Designing a nanobody against a Rhizobiaceae phosphohydrolase

The target, a phosphohydrolase from Rhizobiaceae: MTIALPRLCADSVLTVWNGGSVIDMAQPDAAVVCFHEIANTLSKISRFNGRNDGPALSVAQHCTMGAQAIINERHGTLPARLFLLHDAHEWILGDLITPAAQLFAKRAGSPQLLDAIAQCKAGWDEAIYQAANLPVPALWTNQQRKLVKDMDGRMLVAEAVALFGPGAAGKFPRWNRPKTTGEIKPWKAERAEKEFKKLAYRLIGEDLILEQASLSALARQLR

The starting nanobody, numbered sequentially along its chain: QVQLVESGGGLVQAGGSLRLSCAASGSISSFRAMGWYRQAPGKQRELVAAILRRRGILYADSVKGRFTISRDNAKNTVYLQMNSLKPGDTAVYYCNLIYVNEDGGINYWGQGTQVTVSS

Backbone model:
């Protein structure tokens, strides 16, 4: 059953989706969350704004390898589930790098813009974590928050080293290498999508994921 | 490929009842979602009722208490029992079955059946 979530703003903010359907970005809704689409979309969003010279490292690969690293480090499946989906809101909001958001806020003379961005991400995170039958971020323990944030930072450094060379680590605090499965080498989008889905099936559950795919298909055919 | 054939539409007076049927050419037990949509002239298509494997049955608010969705796996048929019909229920009604696996989903649609409710 979908749970009504607060609107992010009064006016609709419509976005076009595959097949010509439309989603209102202003209305977070667990019913429209499809983990197949999250996997597909995140496999095509580049880490570091695509700035490396070689193939792009996808957000899907980042989420997949980091979640597996949490498992490999023996922190349990719940933190791995939380990490797997921490960037899933980019499936609908896209990736807006922090420096760009800061520039927009300064140009507009509105520091409230940064808080508004965070609120929009939080609204869609609530929809995504509810759809996954997981604690929404507001209900995470401090340990869960720290573990997800820490792995995200460690993956960032490992990815930067893999993509830009060992010198990239010098800009960051001393870090512990995450215990990833395999080297961080960019996967093609198709592989990143498959690996994300495979891990999501294992961590979140096939029945739930297929149910959400069906529910989201139903919800969108009204538009 | 699954083919869907709707039947049971027609003209009925307000307060009356109709039962729509959606006969599938193959087993419906593998589908994760089964539903009925309607589209009135000049309006967008809207979900009326659906059966989901895990979540159960969903109804549009406008039809709750008046419409009942059901299925018969032995007959590979999905039904929509429509009671206490109102002129606002006038529309073409479409059956939709959704198959989903790890590779994605497939929507199957019927041709539609007209329901007209006279005042």
């Amino acid at each position: 059953m979908t749970i009504a979530l607060p609107r992010l703003c009064a006016d609709s903010v419509l976005t076009v989706w595959n097949g010509g359907s439309v989603i209102d970005m202003a209305q977070p809704d667990a019913a429209v969350v499809c983990f197949h689409e999250i996997a597909n979309t995140l496999s095509k969003i580049s880490r570091f704004n695509g700035r490396n010279d070689g193939p792009a490292l996808s957000v899907a690969q980042h989420c997949t390898m980091g979640a597996q690293a949490i498992i490999n480090e023996r922190h349990g499946t719940l933190p791995a589930r939380l990490f797997l989906l921490h960037d899933a809101h980019e499936w609908i909001l896209g990736d807006l790098i922090t420096p760009a958001a800061q520039l927009f806020a300064k140009r507009a003379g509105s520091p409230q813009l940064l808080d508004a961005i965070a609120q929009c991400k939080a609204g869609w995170d609530e929809a995504i974590y509810q759809a996954a039958n997981l604690p929404v971020p507001a209900l995470w323990t401090n340990q869960q928050r720290k573990l997800v944030k820490d792995m995200d930072g460690r993956m960032l450094v490992a990815e930067a080293v893999a993509l830009f060379g060992p010198g990239a680590a010098g800009k960051f605090p001393r870090w512990n290498r995450p215990k990833t499965t395999g080297e961080i080498k960019p996967w093609k989008a198709e592989r990143a999508e498959k690996e994300f889905k495979k891990l999501a099936y294992r961590l979140i559950g096939e029945d739930l994921i297929l149910e959400q795919a069906s529910l989201s298909a139903l919800a969108r055919q009204l538009r | 490929q699954v083919q869907l054939v709707e039947s049971g539409g027609g003209l009925v007076q307000a307060g009356g009842s109709l039962r729509l049927s959606c006969a599938a050419s193959g087993s419906i037990s593998s589908f994760r979602a089964m539903g009925w949509y309607r589209q009135a002239p000049g309006k967008q298509r809207e979900l009326v009722a659906a059966i989901l494997r895990r979540r159960g049955i969903l109804y549009a608010d406008s039809v709750k208490g008046r419409f009942t969705i059901s299925r018969d796996n032995a007959k590979n048929t999905v039904y929509l029992q429509m009671n206490s019909l109102k002129p606002g229920d006038t529309a073409v009604y479409y059956c939709n079955l959704i198959y989903v696996n790890e590779d994605g989903g497939i929507n199957y649609w019927g041709q539609g059946t007209q329901v007209t409710v006279s005042s």

All the structures and binding effects described here come from computer prediction, not from experiment.

1. We begin with two mutations in the nanobody: glutamine in place of Arg32 in CDR1, and alanine in place of Gly104 in CDR3. Arg32 forms a salt bridge with the target's Asp207 and rests against its Leu210, while Gly104 only grazes target His36. Predicted affinity falls sharply, and we keep the starting design. The variant has no reliable docked position. Losing the salt bridge is a plausible cause, but we cannot separate the two mutations.

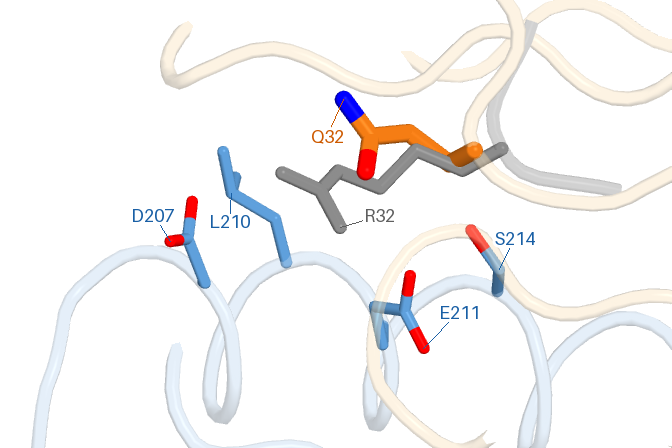
Glutamine in place of Arg32 near Asp207 and Leu210, with the old side chain gray, the new one orange and target residues blue. The close-ups each come from a single predicted structure, whose polar contacts are dashed; the text follows the consensus of the predictions, so the two can differ.

2. In CDR2, we put serine in place of Arg54 and glycine in place of Arg55. Both arginines hydrogen-bond through their backbones to target Glu211. Arg54 also pairs with the target's Asp207, and Arg55 reaches its Gln212 and Leu215. The calculation strongly disfavors this variant and cannot place it with confidence. Removing two positive charges beside an acidic patch may be too much, or glycine may loosen the loop.

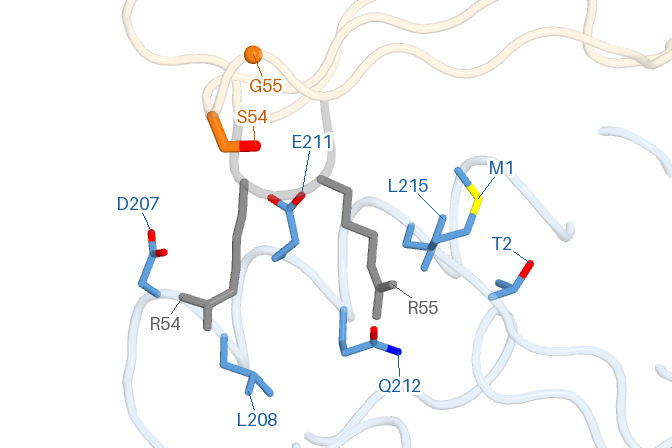
Serine and glycine in place of Arg54 and Arg55, overlaid on the earlier pose near target Asp207, Glu211 and Gln212.

3. Next comes leucine in place of Asn107, a CDR3 residue that hydrogen-bonds to target Gln221. This is expected to hurt badly, and no dependable complex emerges. Leucine is similar in size but cannot make that bond, which may explain the loss.

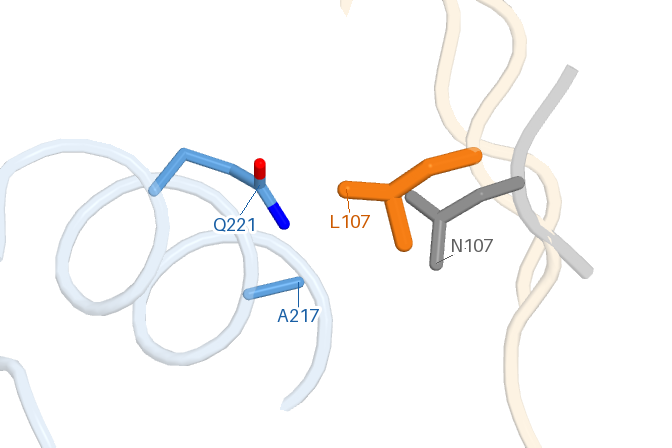
Leucine in place of Asn107, beside target Ala217 and Gln221.

4. Now we try glutamine in place of Gly104, at the light contact with target His36. Predicted affinity decreases steeply, and the docking is uncertain. So faint a contact explains little; perhaps CDR3 needs glycine's backbone freedom here.

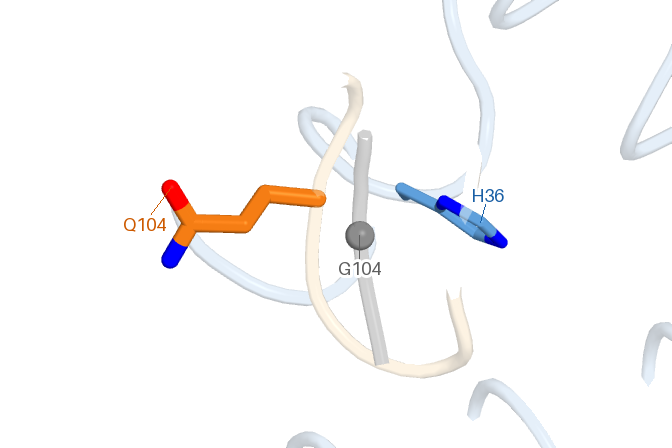
Glutamine in place of Gly104, overlaid on the earlier pose near target His36.

5. Here the only mutation is valine in place of Arg32, the partner of target Asp207 and Leu210. The result is a much poorer predicted binder, with no settled position on the target. Valine is short and uncharged, so this suggests that arginine's reach and charge matter.

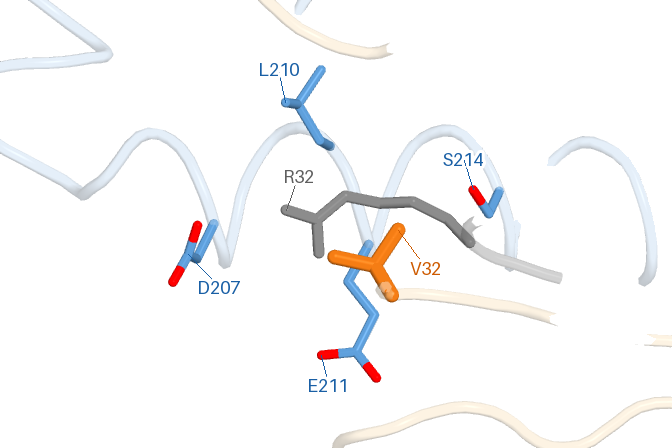
Valine in place of Arg32, near target Asp207 and Leu210.

6. We move to tryptophan in place of Leu52, which sits in CDR2 and nestles among target Glu211, Ser214, Leu215 and Leu218. Predicted affinity falls a long way, and the model finds no convincing fit. Leucine probably matches this patch of helix closely, leaving little room for a large ring.

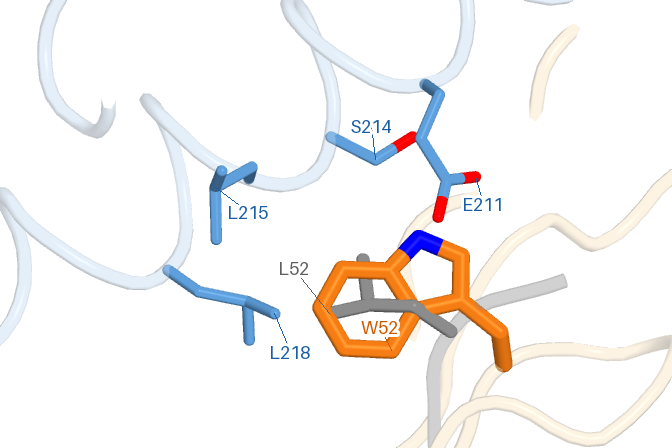
Tryptophan in place of Leu52, overlaid on the earlier pose among target Glu211, Ser214, Leu215 and Leu218.

7. This variant has lysine in place of Arg32 and asparagine in place of Leu52, changing both the salt bridge to target Asp207 and the contact with target Leu215 and Leu218. The pair is heavily disfavored by the calculation, and its binding geometry is unresolved. Lysine keeps the charge but not arginine's forked tip, while asparagine brings a polar group to an oily surface. Either could be responsible.

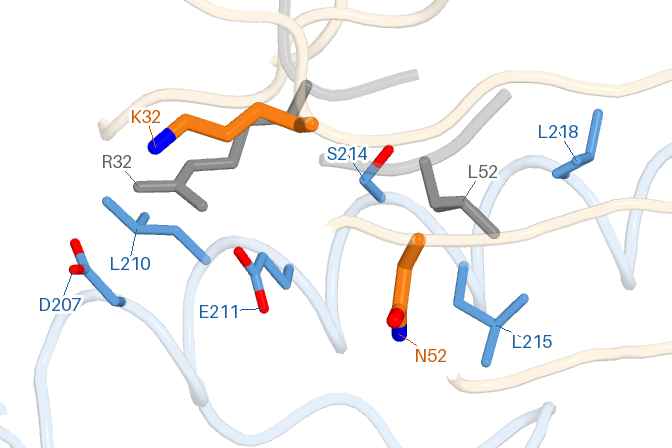
Lysine and asparagine in place of Arg32 and Leu52, with target Asp207, Leu210, Leu215 and Leu218.

8. Back in CDR3, we put phenylalanine in place of Glu102, which lies against target Tyr201 and makes a backbone hydrogen bond to target Lys197. Predicted affinity rises substantially, and this becomes the best design so far. Phe102 keeps both contacts and also presses against the target's Lys197 and Lys198. Two lysines might seem to call for an acid, but the glutamate formed no salt bridge. Their long hydrocarbon stems, together with the tyrosine, probably make a good seat for an aromatic ring.

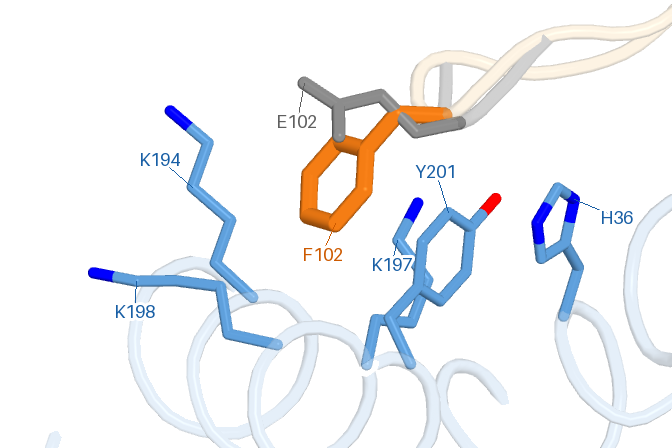
Phenylalanine in place of Glu102, among target Lys194, Lys197, Lys198 and Tyr201.

9. With Phe102 carried forward, we add isoleucine in place of Ala33 in CDR1 and tyrosine in place of Val100 in CDR3. Ala33 touches target Leu218, and Val100 touches target Leu210 and Ala213. Together they are expected to hurt considerably. Both new residues reach target Ser214, but the nanobody's Tyr37 loses its hold on Leu218 and Gln221, and its Arg32 loses a salt bridge to Glu211 seen in the best design so far. The added bulk may lever the nanobody out of position.

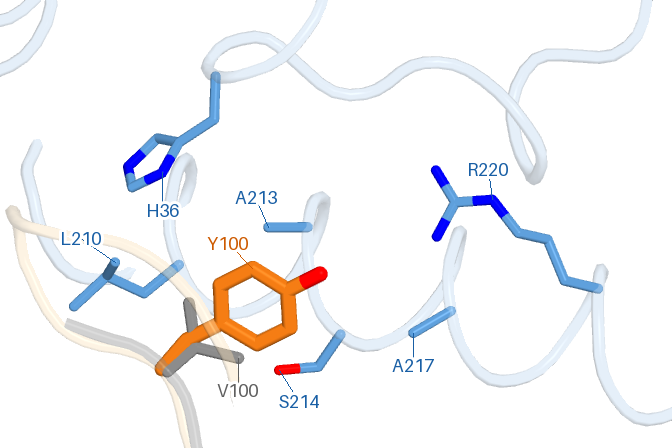
Tyrosine in place of Val100, near target Leu210, Ala213 and Ser214.

10. Consider lysine in place of Arg53, a CDR2 residue that just brushes target Glu211. Predicted affinity is essentially unchanged, so we keep arginine. Lysine makes the same marginal contact with the same charge, which probably explains the tolerance.

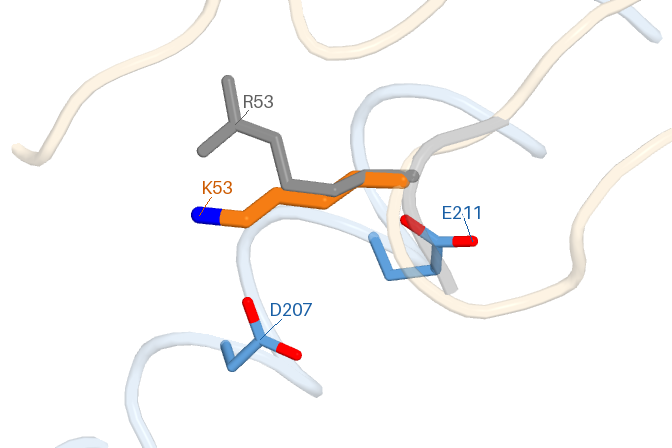
Lysine in place of Arg53, near target Asp207 and Glu211.

11. Now we combine valine in place of Leu58 in CDR2 with leucine in place of Asn96 in CDR3. Leu58 skims target Met1 and Leu215, and Asn96 skims target Leu218 and Gln221. This is a far poorer predicted binder. Val58 has no lasting contact, and Leu96 retains only a faint one with Leu218. The nanobody's Arg32, Ala33 and Leu52 each lose a contact too, suggesting that one or both mutations shift the whole interface.

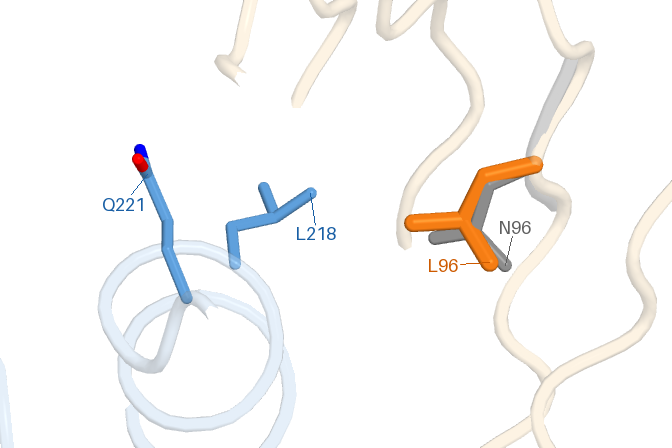
Leucine in place of Asn96, near target Leu218 and Gln221.

12. The next pair is tyrosine in place of Arg32 and serine in place of Arg54. Both arginines form salt bridges with target Asp207, and both also engage target Glu211. Predicted affinity decreases greatly, and no trustworthy pose remains. Asp207 loses both partners at once, although replacing Arg32 might be enough to account for the result.

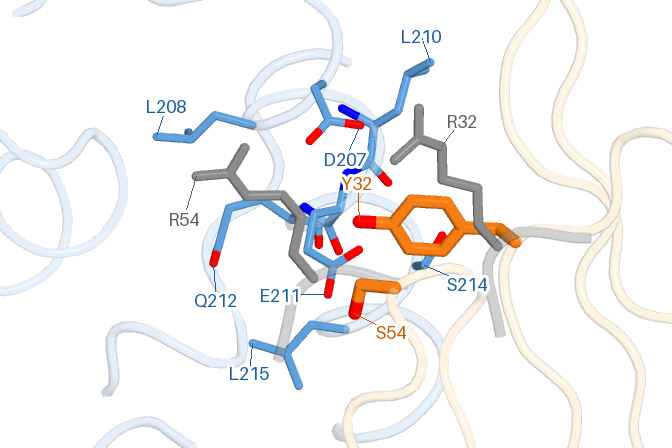
Tyrosine and serine in place of Arg32 and Arg54, overlaid on the earlier pose near target Asp207 and Glu211.

13. We try leucine in place of Gly56, a CDR2 position with no persistent target contact. The calculation disfavors it by a wide margin. Leu56 makes only a glancing contact with target Met1, while the nanobody's Arg32, Tyr37 and Leu52 lose interactions with target Glu211, Leu218 and Ser214, respectively. In this setting, the side chain seems to disturb the fit without finding a useful surface.

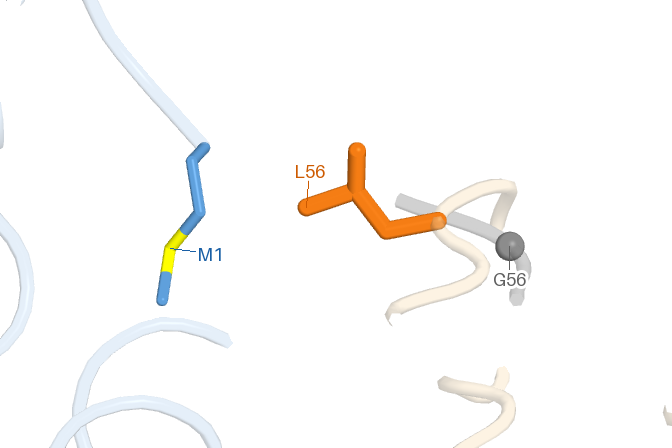
Leucine in place of Gly56, near target Met1.

14. Here we have methionine in place of Leu58 and, in CDR3, asparagine in place of Asp103. Leu58 lightly touches target Met1 and Leu215, and Asp103 lightly touches target Lys197. Predicted affinity falls markedly, and the model cannot settle on a complex. An attraction to the lysine may be lost, but these weak contacts do not really explain so large an effect.

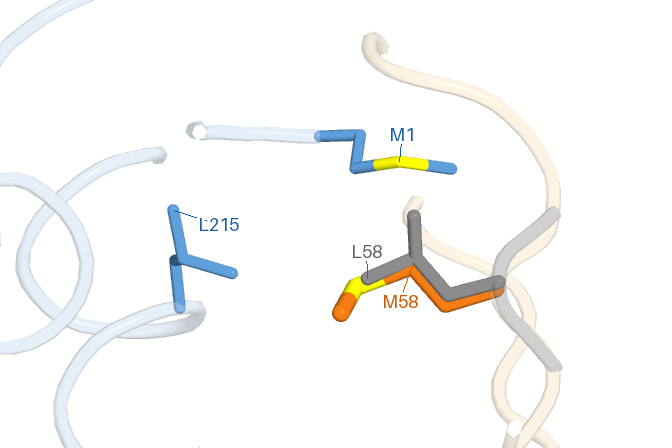
Methionine in place of Leu58, overlaid on the earlier pose near target Met1 and Leu215.

15. This time, serine in place of Arg54 comes with leucine in place of Ile98 in CDR3. Arg54 engages target Asp207 and Glu211, and Ile98 lies against target Ala217 and Leu218. Predicted affinity increases, and both mutations enter the best design so far. Ser54 gives up the salt bridge but keeps the backbone bond to Glu211 and adds another hydrogen bond to it, while Leu98 moves to target Ser214. The nanobody's Ala33 and Tyr37 let go of Leu218, but its Leu58 gains Leu218 and Leu222, and its Leu47 gains Gln221. This reseating may be the benefit, though neither mutation can take the credit alone. So Arg54 is replaceable, at least in this variant, where Arg32 and Arg55 remain.

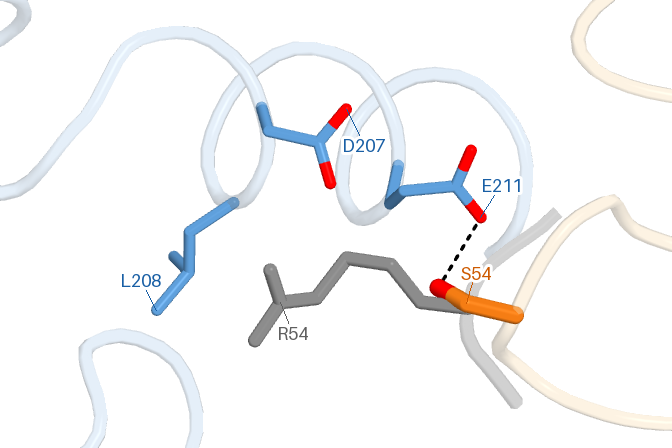
Serine in place of Arg54, near target Asp207, Leu208 and Glu211.

16. On that design, we put lysine in place of Arg55 and phenylalanine in place of Tyr59, both in CDR2. Arg55 now rests against target Glu211, and Tyr59 grazes target Leu222. Predicted affinity holds about level, and neither mutation is kept. Lys55 adds a contact with target Leu215, and Phe59 stays peripheral. Preserving the charge and the ring apparently changes little.

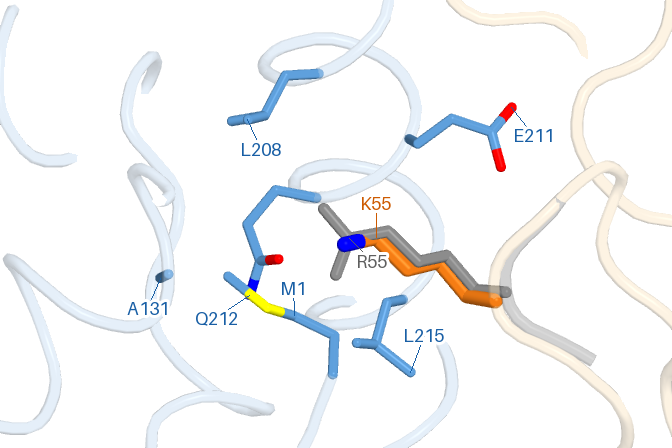
Lysine in place of Arg55, near target Glu211, Gln212 and Leu215.

17. We return to leucine in place of Gly56, now with arginine in place of Gly105 in CDR3. Neither glycine has a stable target contact. The calculation favors this pair, and we keep both. Leu56 now lies against target Leu215, while Arg105 only brushes target Ala213 and Ala217. The nanobody's Leu52 and Val100 gain contacts with Glu211 and Leu210, respectively, though its Ser54 loses the backbone bond to Glu211. Why does Leu56 fare differently here? The earlier reseating may have brought Leu215 within reach, or Arg105 may contribute; we cannot tell which.

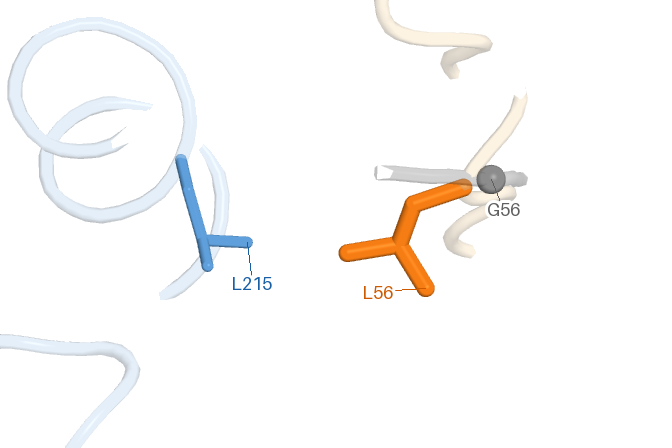
Leucine in place of Gly56, beside target Leu215.

That variant is the best overall, with Ser54, Leu56, Leu98, Phe102 and Arg105. It has a confidently modelled interface and is a far better predicted binder than the starting design.

Its sequence: QVQLVESGGGLVQAGGSLRLSCAASGSISSFRAMGWYRQAPGKQRELVAAILRSRLILYADSVKGRFTISRDNAKNTVYLQMNSLKPGDTAVYYCNLLYVNFDGRINYWGQGTQVTVSS

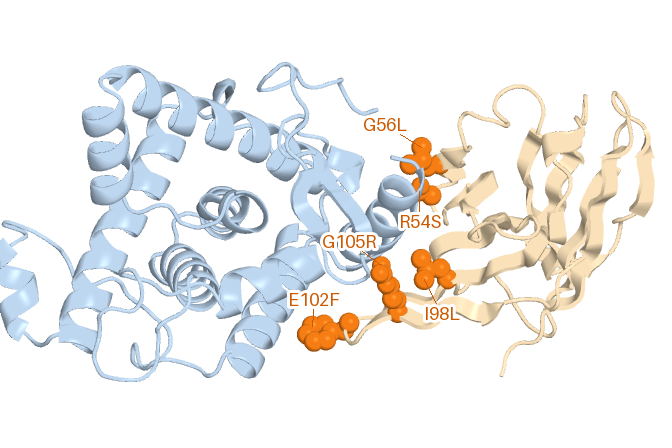
The final complex, with the target pale blue, the nanobody pale orange and the mutated side chains as orange spheres.

So what does this target want? The predictions favor a mostly hydrophobic grip on its helices. Nanobody leucines at 47, 52, 56 and 58, with Ala50, cover the target's Leu215, Leu218 and Leu222, while Leu98 and Val100 meet its Ser214 and Leu210. The clearest single gain is an aromatic ring at nanobody position 102, against target Lys194, Lys197, Lys198 and Tyr201. Around these, the predictions favor a few polar anchors: Arg32 for target Asp207, Ser54 for target Glu211, and Tyr37 for target Gln221.

On the nanobody, they argue against replacing Arg32, putting a large ring at 52, adding a side chain at Gly104 or making Asn107 hydrophobic. Enlarging 33 and 100 together is also disfavored, as are both pairs that replace Leu58. And as positions 54 and 56 show, a mutation's predicted value can depend on the other mutations around it.